Mutating a minibinder against a bacterial DUF2505 protein

The target, a bacterial DUF2505 domain-containing protein: MPDFRVEHRFDCSEDTYWGRLFFDEEYNRRLFLEYLKFSVFREVKREERDGKVHRVVEAAPPVGDLPGPLKAVVGEGIGYEERGVFDPNRKAYSVEVVPNRLADKIHVRLELSTRPDGPDHCIRVAQGSVSAKIFGVGGLLEKRLIADLEKSYSKSAVFTNRFVAEKGLR

The starting design, a minibinder of 86 residues: HLTPREEAIYELIEFMILLGFKEEEALETGNEALLRAVLETREKLLGIRAEVRRAGDDAEANRRLYGEMEALRREFMRRVAEAEAQ

The two are predicted to dock like this:
């Protein structure tokens, strides 16, 4: 059963992360398009329902960060939607990742949550599951996608701490 | 339930992923026969990809191209078995 869980310490409070960064246009643009070099990162929809924030994002990672075997399919327009729900009472954002190709064979579910680490810091927990039902190589693809997700979350933590320092946020 | 175009595109993508993993294996192990099989198969598959792109939603064309890819994949797997038996 492939799954993963990583934790990173942020130099800002939980309230700053969720209230000032996670949904902020500048933060997302600079993180995804400029730092992570995504070719697409676009909020398609956002709405509040029953105290929760529902968001849909269209995304496409850079070719260089794709698992090697996936680089060969770049010309087919590989990308995905993130369908997320933020629950402020849980301080958690749950995501279903829906690829634009092979959605019936590739299933990715993620959850980002935080816990406090003093008044000016928090721990961001990223965890999820990856299933890929591809011609006898699904397990290899799952492992590669998990490794890339873990790397992406580590990179995002580096950027986030630079960003909060730059903006003087706590 | 996939349309004929979606089935062709899915087979194309899955096959390209398979070739990518076999290419990595060939390079890591220095298996020249496997690498040759991968490169020759990819060349043929890219030709089929061009036809899939031109076919649009033409159901008969996409079903034919799907069949061509299945046949190519069977041939590729036979070559893989031979190359790995070395």
């Amino acid at each position: 059963m492939p799954d993963f869980r990583v934790e990173h310490r942020f130099d800002c409070s939980e309230d700053t992360y969720w209230g000032r960064l996670f949904f902020d246009e500048e933060y997302n643009r600079r993180l995804f398009l400029e730092y992570l070099k995504f070719s697409v990162f676009r909020e398609v929809k956002r709405e509040e329902r029953d105290g929760k924030v529902h968001r849909v994002v269209e995304a496409a990672p850079p070719v260089g960060d794709l698992p090697g075997p996936l680089k060969a399919v770049v010309g087919e327009g590989i990308g995905y939607e993130e369908r997320g729900v933020f629950d402020p009472n849980r301080k958690a954002y749950s995501v279903e990742v829906v690829p634009n190709r092979l959605a019936d064979k590739i299933h990715v579910r993620l959850e980002l949550s935080t816990r406090p680490d003093g008044p000016d810091h928090c721990i961001r927990v990223a965890q999820g599951s990856v299933s890929a039902k591809i011609f006898g190589v699904g397990g290899l693809l799952e492992k590669r996608l998990i490794a890339d997700l873990e790397k992406s979350y580590s990179k995002s933590a580096v950027f986030t701490n630079r960003f909060v320092a730059e903006k003087g946020l706590r | 339930h996939l349309t004929p175009r979606e089935e062709a595109i899915y087979e194309l993508i899955e096959f390209m992923i398979l070739l990518g993993f076999k290419e990595e294996e060939a390079l890591e192990t220095g298996n020249e026969a496997l690498l040759r099989a991968v490169l020759e198969t990819r060349e043929k598959l890219l030709g089929i990809r061009a036809e899939v792109r031109r076919a649009g939603d033409d159901a008969e064309a996409n079903r034919r191209l799907y069949g061509e890819m299945e046949a190519l994949r069977r041939e590729f797997m036979r070559r893989v078995a031979e190359a790995e038996a070395q």

The site on the target combined greasy and charged surfaces. Its hydrophobic residues included P69, L70, A72 and V73 in one stretch, I134, F135, V137, L140 and L141 in another, and L102 on a loop. Alongside them sat the acidic E76 and the basic R101, K105 and R144. The starting binder laid its first helix across this site, while its second helix reached the target's E76 and its third reached F135.

Every structure and binding outcome here came from computation, and nothing was measured. Each trial mutated the running best, beginning with the starting design, and was compared with it.

Trial 1. I13L, E14Q and I17T changed the contact face of the binder's first helix. I13 had packed against the target's V73, E76, R101 and L102, and I17 against L70. E14 had lain against L102, K105 and I134, forming a salt bridge with K105. Here the mutations lowered predicted binding, and they were dropped. The variant had no reliable placement on the target, so its contacts could not be read. Glutamine lacks the charge for a salt bridge, threonine offers less greasy surface than isoleucine, and leucine branches at a different point. Any of these might have contributed.

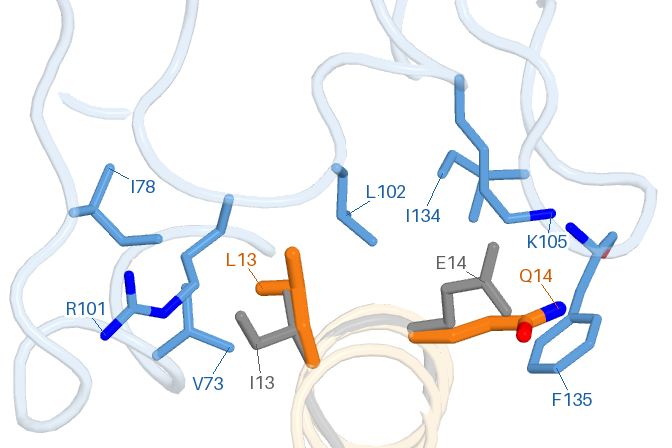
I13L and E14Q near the target's V73, R101, L102 and K105, with old side chains in gray, new ones in orange and target residues in blue. Here and below, any dashes link polar atoms that lie close in one sampled model; the text goes by what most predictions agree on, which may be fewer bonds.

Trial 2. M16K in the first helix was paired with R73K in the third. The binder's M16 had rested on the target's A72 and V73, and its R73 on the target's F135. Regarding the target, this variant was a worse predicted binder than the running best, and it was set aside. Its position in the complex was uncertain. A full charge against alanine and valine may have been costly, and lysine lacks the flat end group that lets arginine lie against an aromatic ring. The trial did not separate these possibilities.

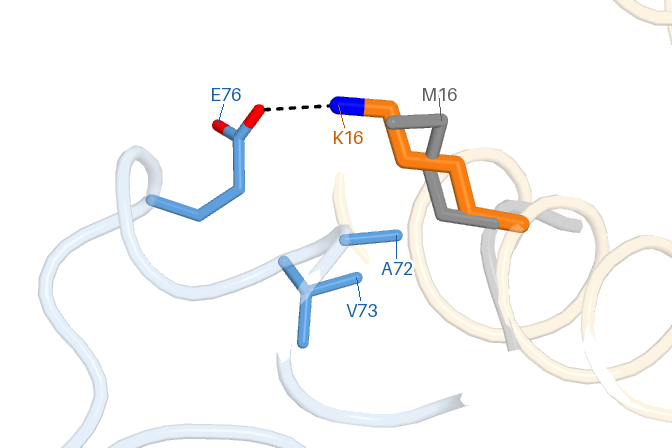
M16K beside the target's A72, V73 and E76.

Trial 3. E14P and F15L altered neighbors in the first helix. E14 had supplied the salt bridge to the target's K105, whereas F15 had made no lasting contact. What the pair did, basically, was reduce predicted binding, so neither mutation was kept. No convincing bound arrangement emerged. Proline was the likelier cause, since it removes the negative charge and cannot donate the backbone hydrogen bond that a helix needs in mid-course.

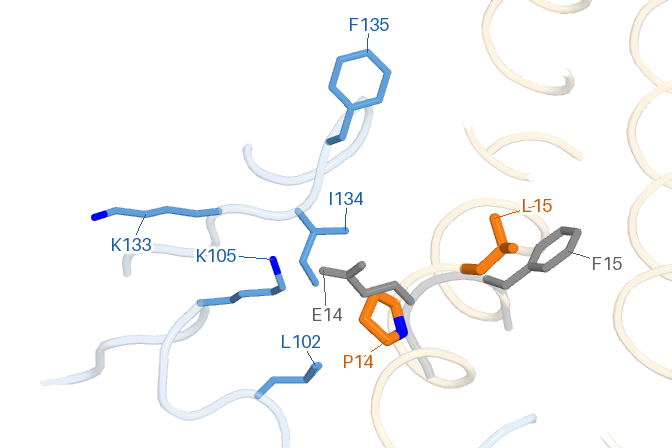
E14P and F15L, with the target's L102, K105, I134 and F135.

Trial 4. E14K, on its own, reversed the charge of the binder residue that had paired with the target's K105 and packed against L102 and I134. When we introduced it, what we saw was looser binding in the model, and E14 stayed. The variant could not be placed with confidence. An attraction to K105 had probably become a repulsion. Because this was a lone mutation, it tied the loss to position 14 as the earlier combinations could not.

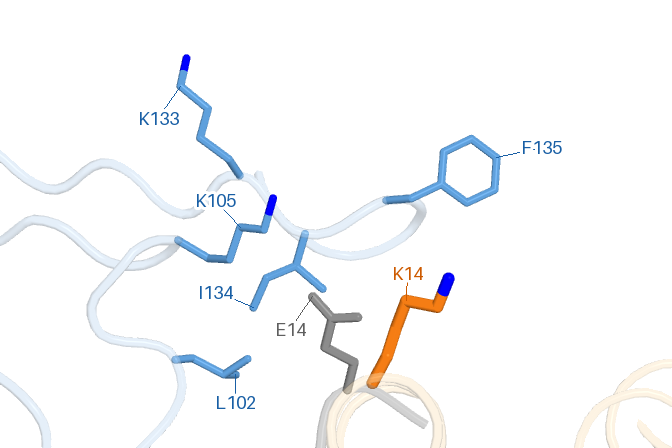
E14K with the target's K105 and nearby L102, K133, I134 and F135.

Trial 5. R49M and R73H replaced arginines outside the first helix. R49, in the second helix, had formed a salt bridge with the target's E76, and R73, in the third, had leaned on F135. The mutations appeared to impair predicted binding to the target and were discarded. There was no dependable model of the complex. Methionine cannot form a salt bridge and histidine has a shorter reach than arginine, but whether either change alone would have hurt remained unknown.

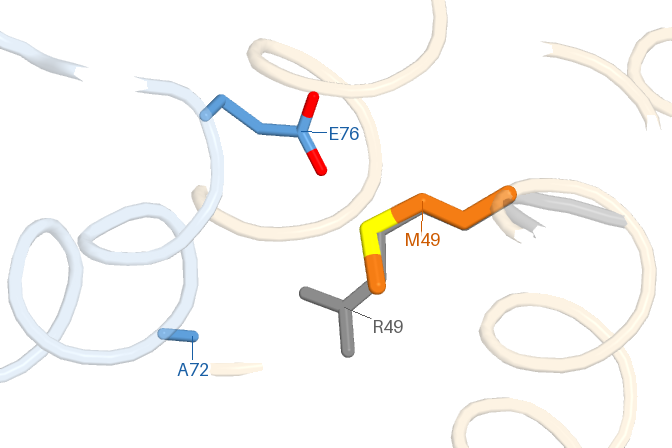
R49M near the target's A72 and E76.

Trial 6. E32A trimmed a glutamate in the binder's second helix that had no consistent contact with the target. Here the mutation kept predicted binding about steady, and the running best was unchanged. The alanine made no regular contact either. Alanine sits comfortably in helices, so with no interaction gained or lost, there was presumably little to change.

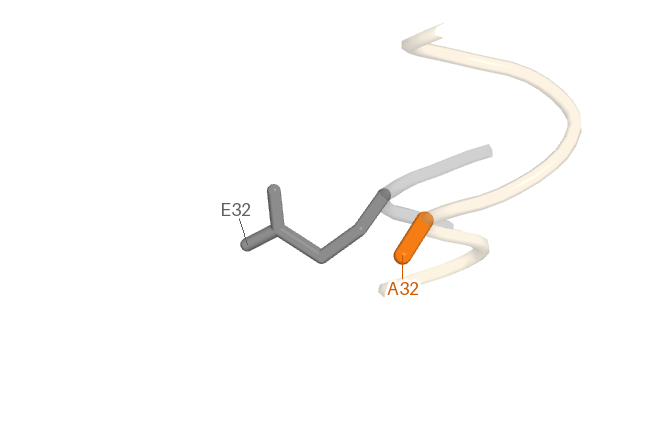
E32A, with no target residue close enough to be drawn.

Trial 7. Y10D swapped a large aromatic residue in the first helix for a short acidic one. Y10 had packed against the target's R101 and L102 and hydrogen-bonded to the backbone of L102. Regarding the target, the Y10D variant was a far better predicted binder than the running best, and it took over that role. D10 retained both the packing and the backbone hydrogen bond with L102, and it added a salt bridge to R101. The binder's E6 also came to rest against R101. The likely explanation was that aspartate complemented the arginine's charge while still satisfying the loop's backbone. This apparently outweighed its closeness to the target's D104, another negative charge.

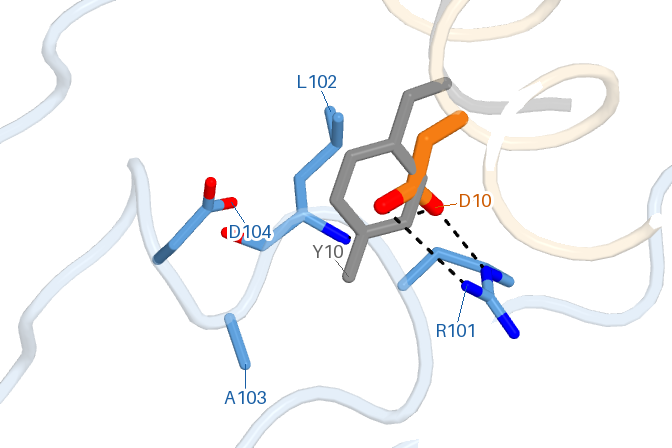
Y10D at the target's R101, L102, A103 and D104.

Trial 8. K22M, made on the design that now carried D10, replaced a first-helix lysine that had no persistent target contact. What K22M did, basically, was leave predicted binding about as it was, and it was not adopted. The methionine found no steady partner either. Extra hydrophobic surface generally helps an interface when it gets buried, which did not seem to happen here.

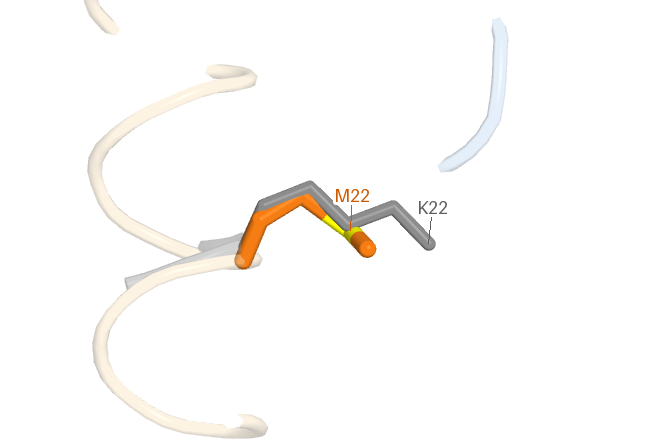
K22M, with no target residue within drawing range.

Trial 9. F15Q and K22M in the first helix were combined with R74A in the third. None of the original residues had been in regular contact with the target. When we introduced them, what we saw was essentially steady predicted binding, so the running best stayed. Q15 and A74 remained off the interface, while M22 just grazed the target's V137. The tolerance of glutamine at 15 also supported the idea that proline had been the trouble in trial 3.

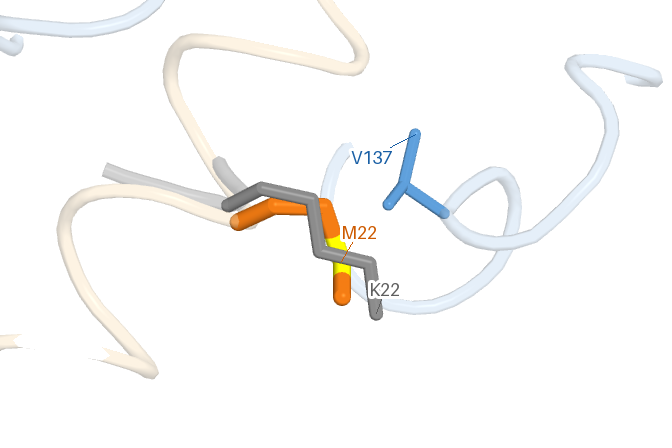
K22M beside the target's V137.

Trial 10. I17M and F21M put methionines on successive turns of the first helix. In the running best, I17 had only brushed the target's P69, V73, L102 and I134, while F21 had packed against P69, V137, L140, L141 and R144. The pair appeared to impair predicted binding severely and was rejected. M17 packed against P69 and I134, but M21 held on to just V137 and L140. The binder's I13 also lost its packing against the target's E76, and E24 lost P69. A slim, flexible chain probably could not fill the space as the phenyl ring had, although M17 may also have nudged the helix out of place.

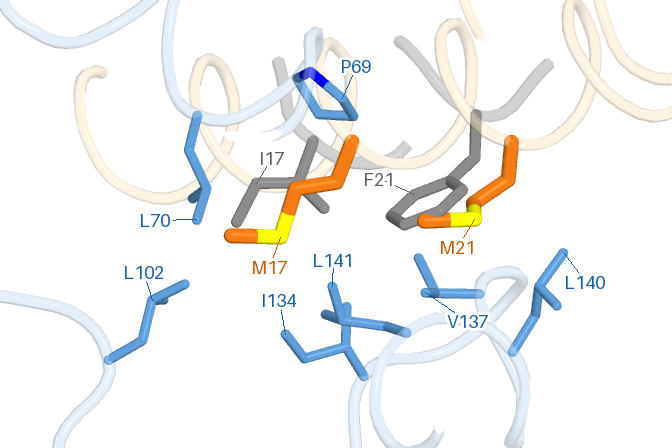
F21M and I17M among the target's P69, I134, V137, L140 and L141.

Trial 11. R49E reversed the charge of the second-helix arginine that had formed a salt bridge with the target's E76. Here the mutation kept computed binding roughly steady, and it was not carried forward. E49 had no stable contact, and the binder's R53 lost its own salt bridge to E76 as well. These bridges seemed dispensable, at least with D10 present, perhaps because water competes well for exposed charges. That weakened the case against R49M in trial 5, though that trial had been made on the starting design.

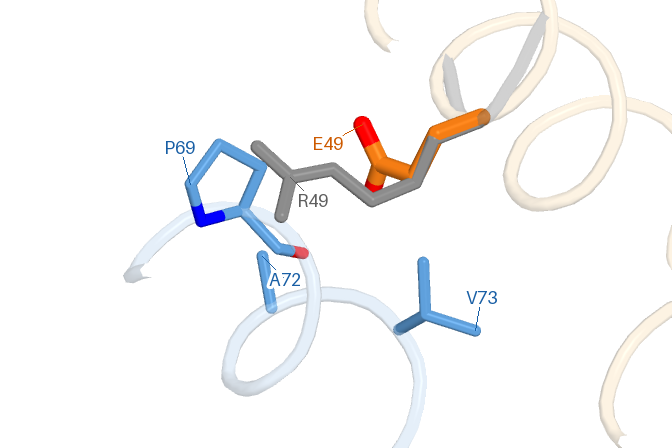
R49E, with the target's P69, A72 and V73.

Trial 12. E6L, D10L and F21Q changed both ends of the first helix's contact face. E6 had packed against the target's R101 and made a backbone hydrogen bond with it, D10 had engaged R101 and L102, and F21 had covered the hydrophobic patch around V137, L140 and L141. Regarding the target, this variant was a far worse predicted binder than the running best and went no further. It found no trustworthy position on the target. The mutations put greasy residues by a charged loop and a polar residue on a greasy patch, and either mismatch could have been responsible.

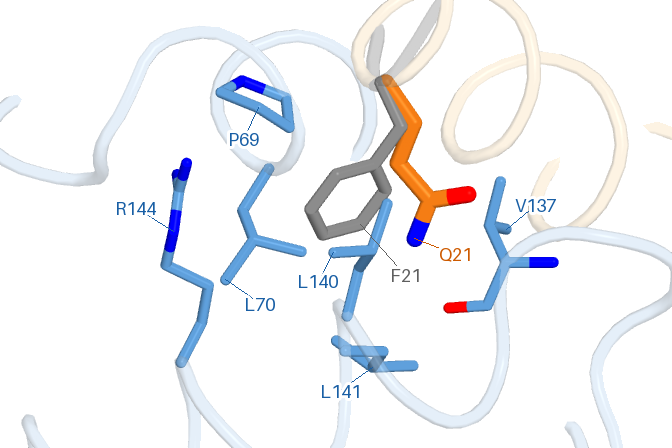
F21Q amid the target's P69, V137, L140, L141 and R144.

Trial 13. E24R in the first helix came with R73M in the third. E24 had packed against the target's P69 and formed a salt bridge with R144, while the binder's R73 had only a glancing contact with F135. What these mutations did, basically, was reduce modelled binding, and both were dropped. R24 sat close to the like-charged R144, and M73 made no consistent contact. Repulsion between the arginines was a plausible cause, but a contribution from position 73 could not be excluded.

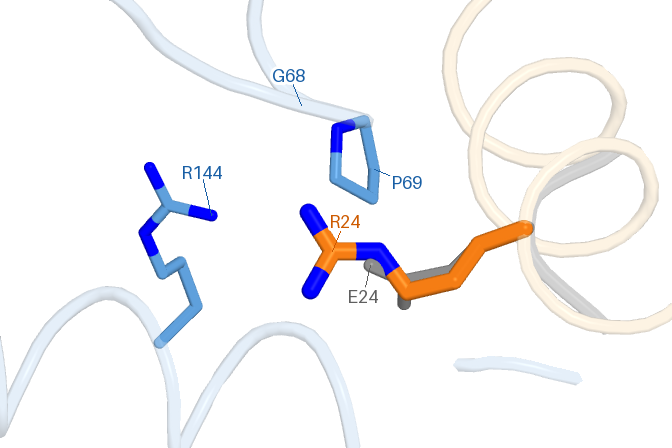
E24R near the target's G68, P69 and R144.

Trial 14. E6Y and I17E both fell in the first helix. E6 had lain against the target's R101, and I17 had lightly touched P69, V73, L102 and I134. When we introduced the pair, what we saw was much looser predicted binding, and the running best stood. The model could not settle on a bound arrangement. Although I17's contacts had been light, its surroundings were hydrophobic, so a glutamate there would probably have given up water without finding a partner. The tyrosine may have disturbed the R101 end too.

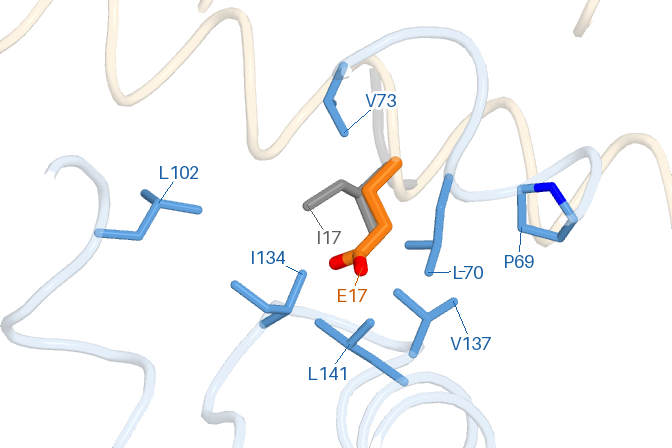
I17E among the target's P69, L70, V73, L102 and I134.

Trial 15. M16F put an aromatic ring in the first helix where methionine had packed against the target's A72 and V73. It appeared to have no real effect on predicted binding to the target and was not retained. F16 touched A72 but no longer V73, and the binder's E14 lost its packing against L102. The position evidently had room for a ring, but more hydrophobic bulk seemed to buy nothing.

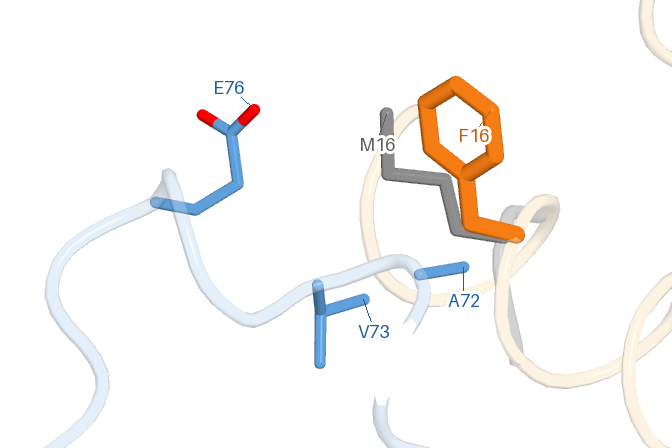
M16F beside the target's A72, V73 and E76.

Trial 16. M16Q in the first helix was joined by V52I in the second. M16 had covered the target's A72 and V73, and V52 had no regular target contact. Here the mutations raised predicted binding, and the variant became the running best. Q16 packed against V73, I52 stayed off the interface, and the binder's R53 lost its salt bridge to E76. These contacts did not explain the gain. An uncharged polar residue may have suited a spot where V73 borders the acidic E76, or isoleucine may have improved the binder's own packing, but neither mutation was tried alone.

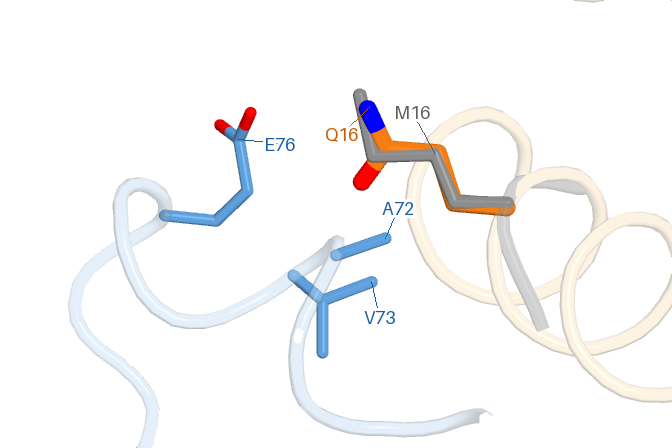
M16Q with the target's A72, V73 and E76.

Trial 17. E14D, F21M and R49Y were made on the design carrying D10, Q16 and I52. E14 had packed against the target's L102, K105 and I134, with a salt bridge to K105 and a hydrogen bond to the backbone of F135. F21 had rested on P69, V137, L140 and L141, and R49 had paired with E76. Regarding the target, this variant was a far worse predicted binder than the running best, and it was discarded. No credible placement was found. Aspartate kept the charge at 14 but may have been too short to reach the same partners, and F21M had also featured in the large loss of trial 10. The blame could not be divided among the mutations.

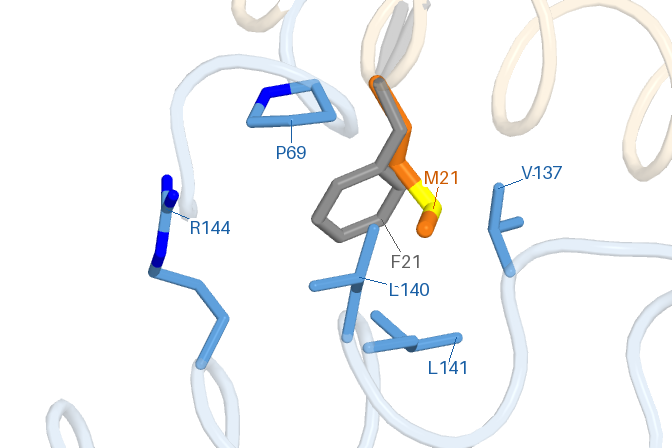
F21M with the target's P69, V137, L140, L141 and R144.

Trial 18. K22M and E24L in the first helix were combined with E84R near the end of the third. E24 had packed against the target's P69 and formed a salt bridge with R144, while K22 and E84 had made no lasting contact. What the set did, basically, was boost predicted binding, making this variant the running best. L24 kept the contact with P69 without the salt bridge, M22 skimmed V137, and R84 stayed clear of the target. Leucine may have suited the proline's nonpolar ring while avoiding the repulsion suspected in trial 13. K22M alone had made no difference on an earlier design, but the gain could not be assigned to any one mutation.

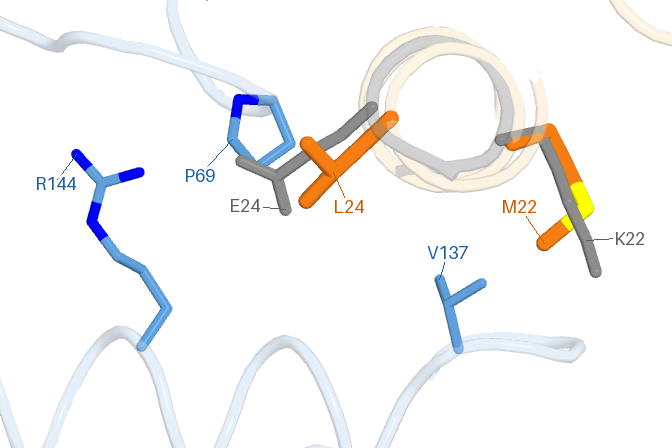
E24L and K22M near the target's P69, V137 and R144.

The best design overall came from trial 18 and carried Y10D, M16Q, K22M, E24L, V52I and E84R. It was predicted to bind far better than the starting design, with a confidently modelled interface.

Its sequence: HLTPREEAIDELIEFQILLGFMELEALETGNEALLRAVLETREKLLGIRAEIRRAGDDAEANRRLYGEMEALRREFMRRVAEARAQ

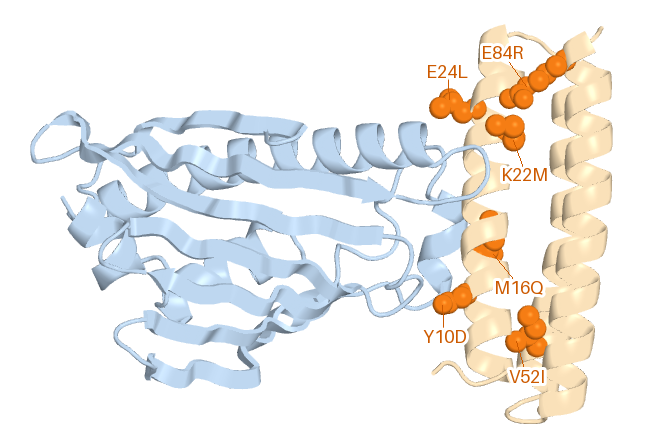
The whole final complex, with the target in pale blue, the binder in pale orange and the side chains that differ from the start as orange spheres.

For this target, the predictions favored a helix with acidic residues toward one end of its contact face and hydrophobic residues toward the other. The clearest evidence, from lone mutations, concerned binder positions 10 and 14. Aspartate at 10 paired with the target's R101 and hydrogen-bonded to the backbone of L102, with the binder's E6 also lying against R101. Glutamate at 14 reached the target's K105 and the backbone of F135.

The hydrophobic contacts favored in the final model came from the binder's I13 on the target's V73 and I78, I17 on L70 and L141, L18 on V137, L24 on P69, and F21 across P69, V137, L140 and L141. Support for these came from the modelled contacts and from combined mutations, so it was less direct. At the edges, the binder's Q16 packed against the target's V73 and hydrogen-bonded to E76, while its R73 and M77 rested on F135. The salt bridges from binder positions 24 and 49 appeared expendable.

The predictions argued against lysine at binder position 14 and, less directly, against proline or a shorter acid there, a charge at 16 or 17, the loss of the aromatic ring at 21, and a positive residue at 24 facing the target's R144. They favored matching each side chain to the charge and shape of the target surface directly opposite it.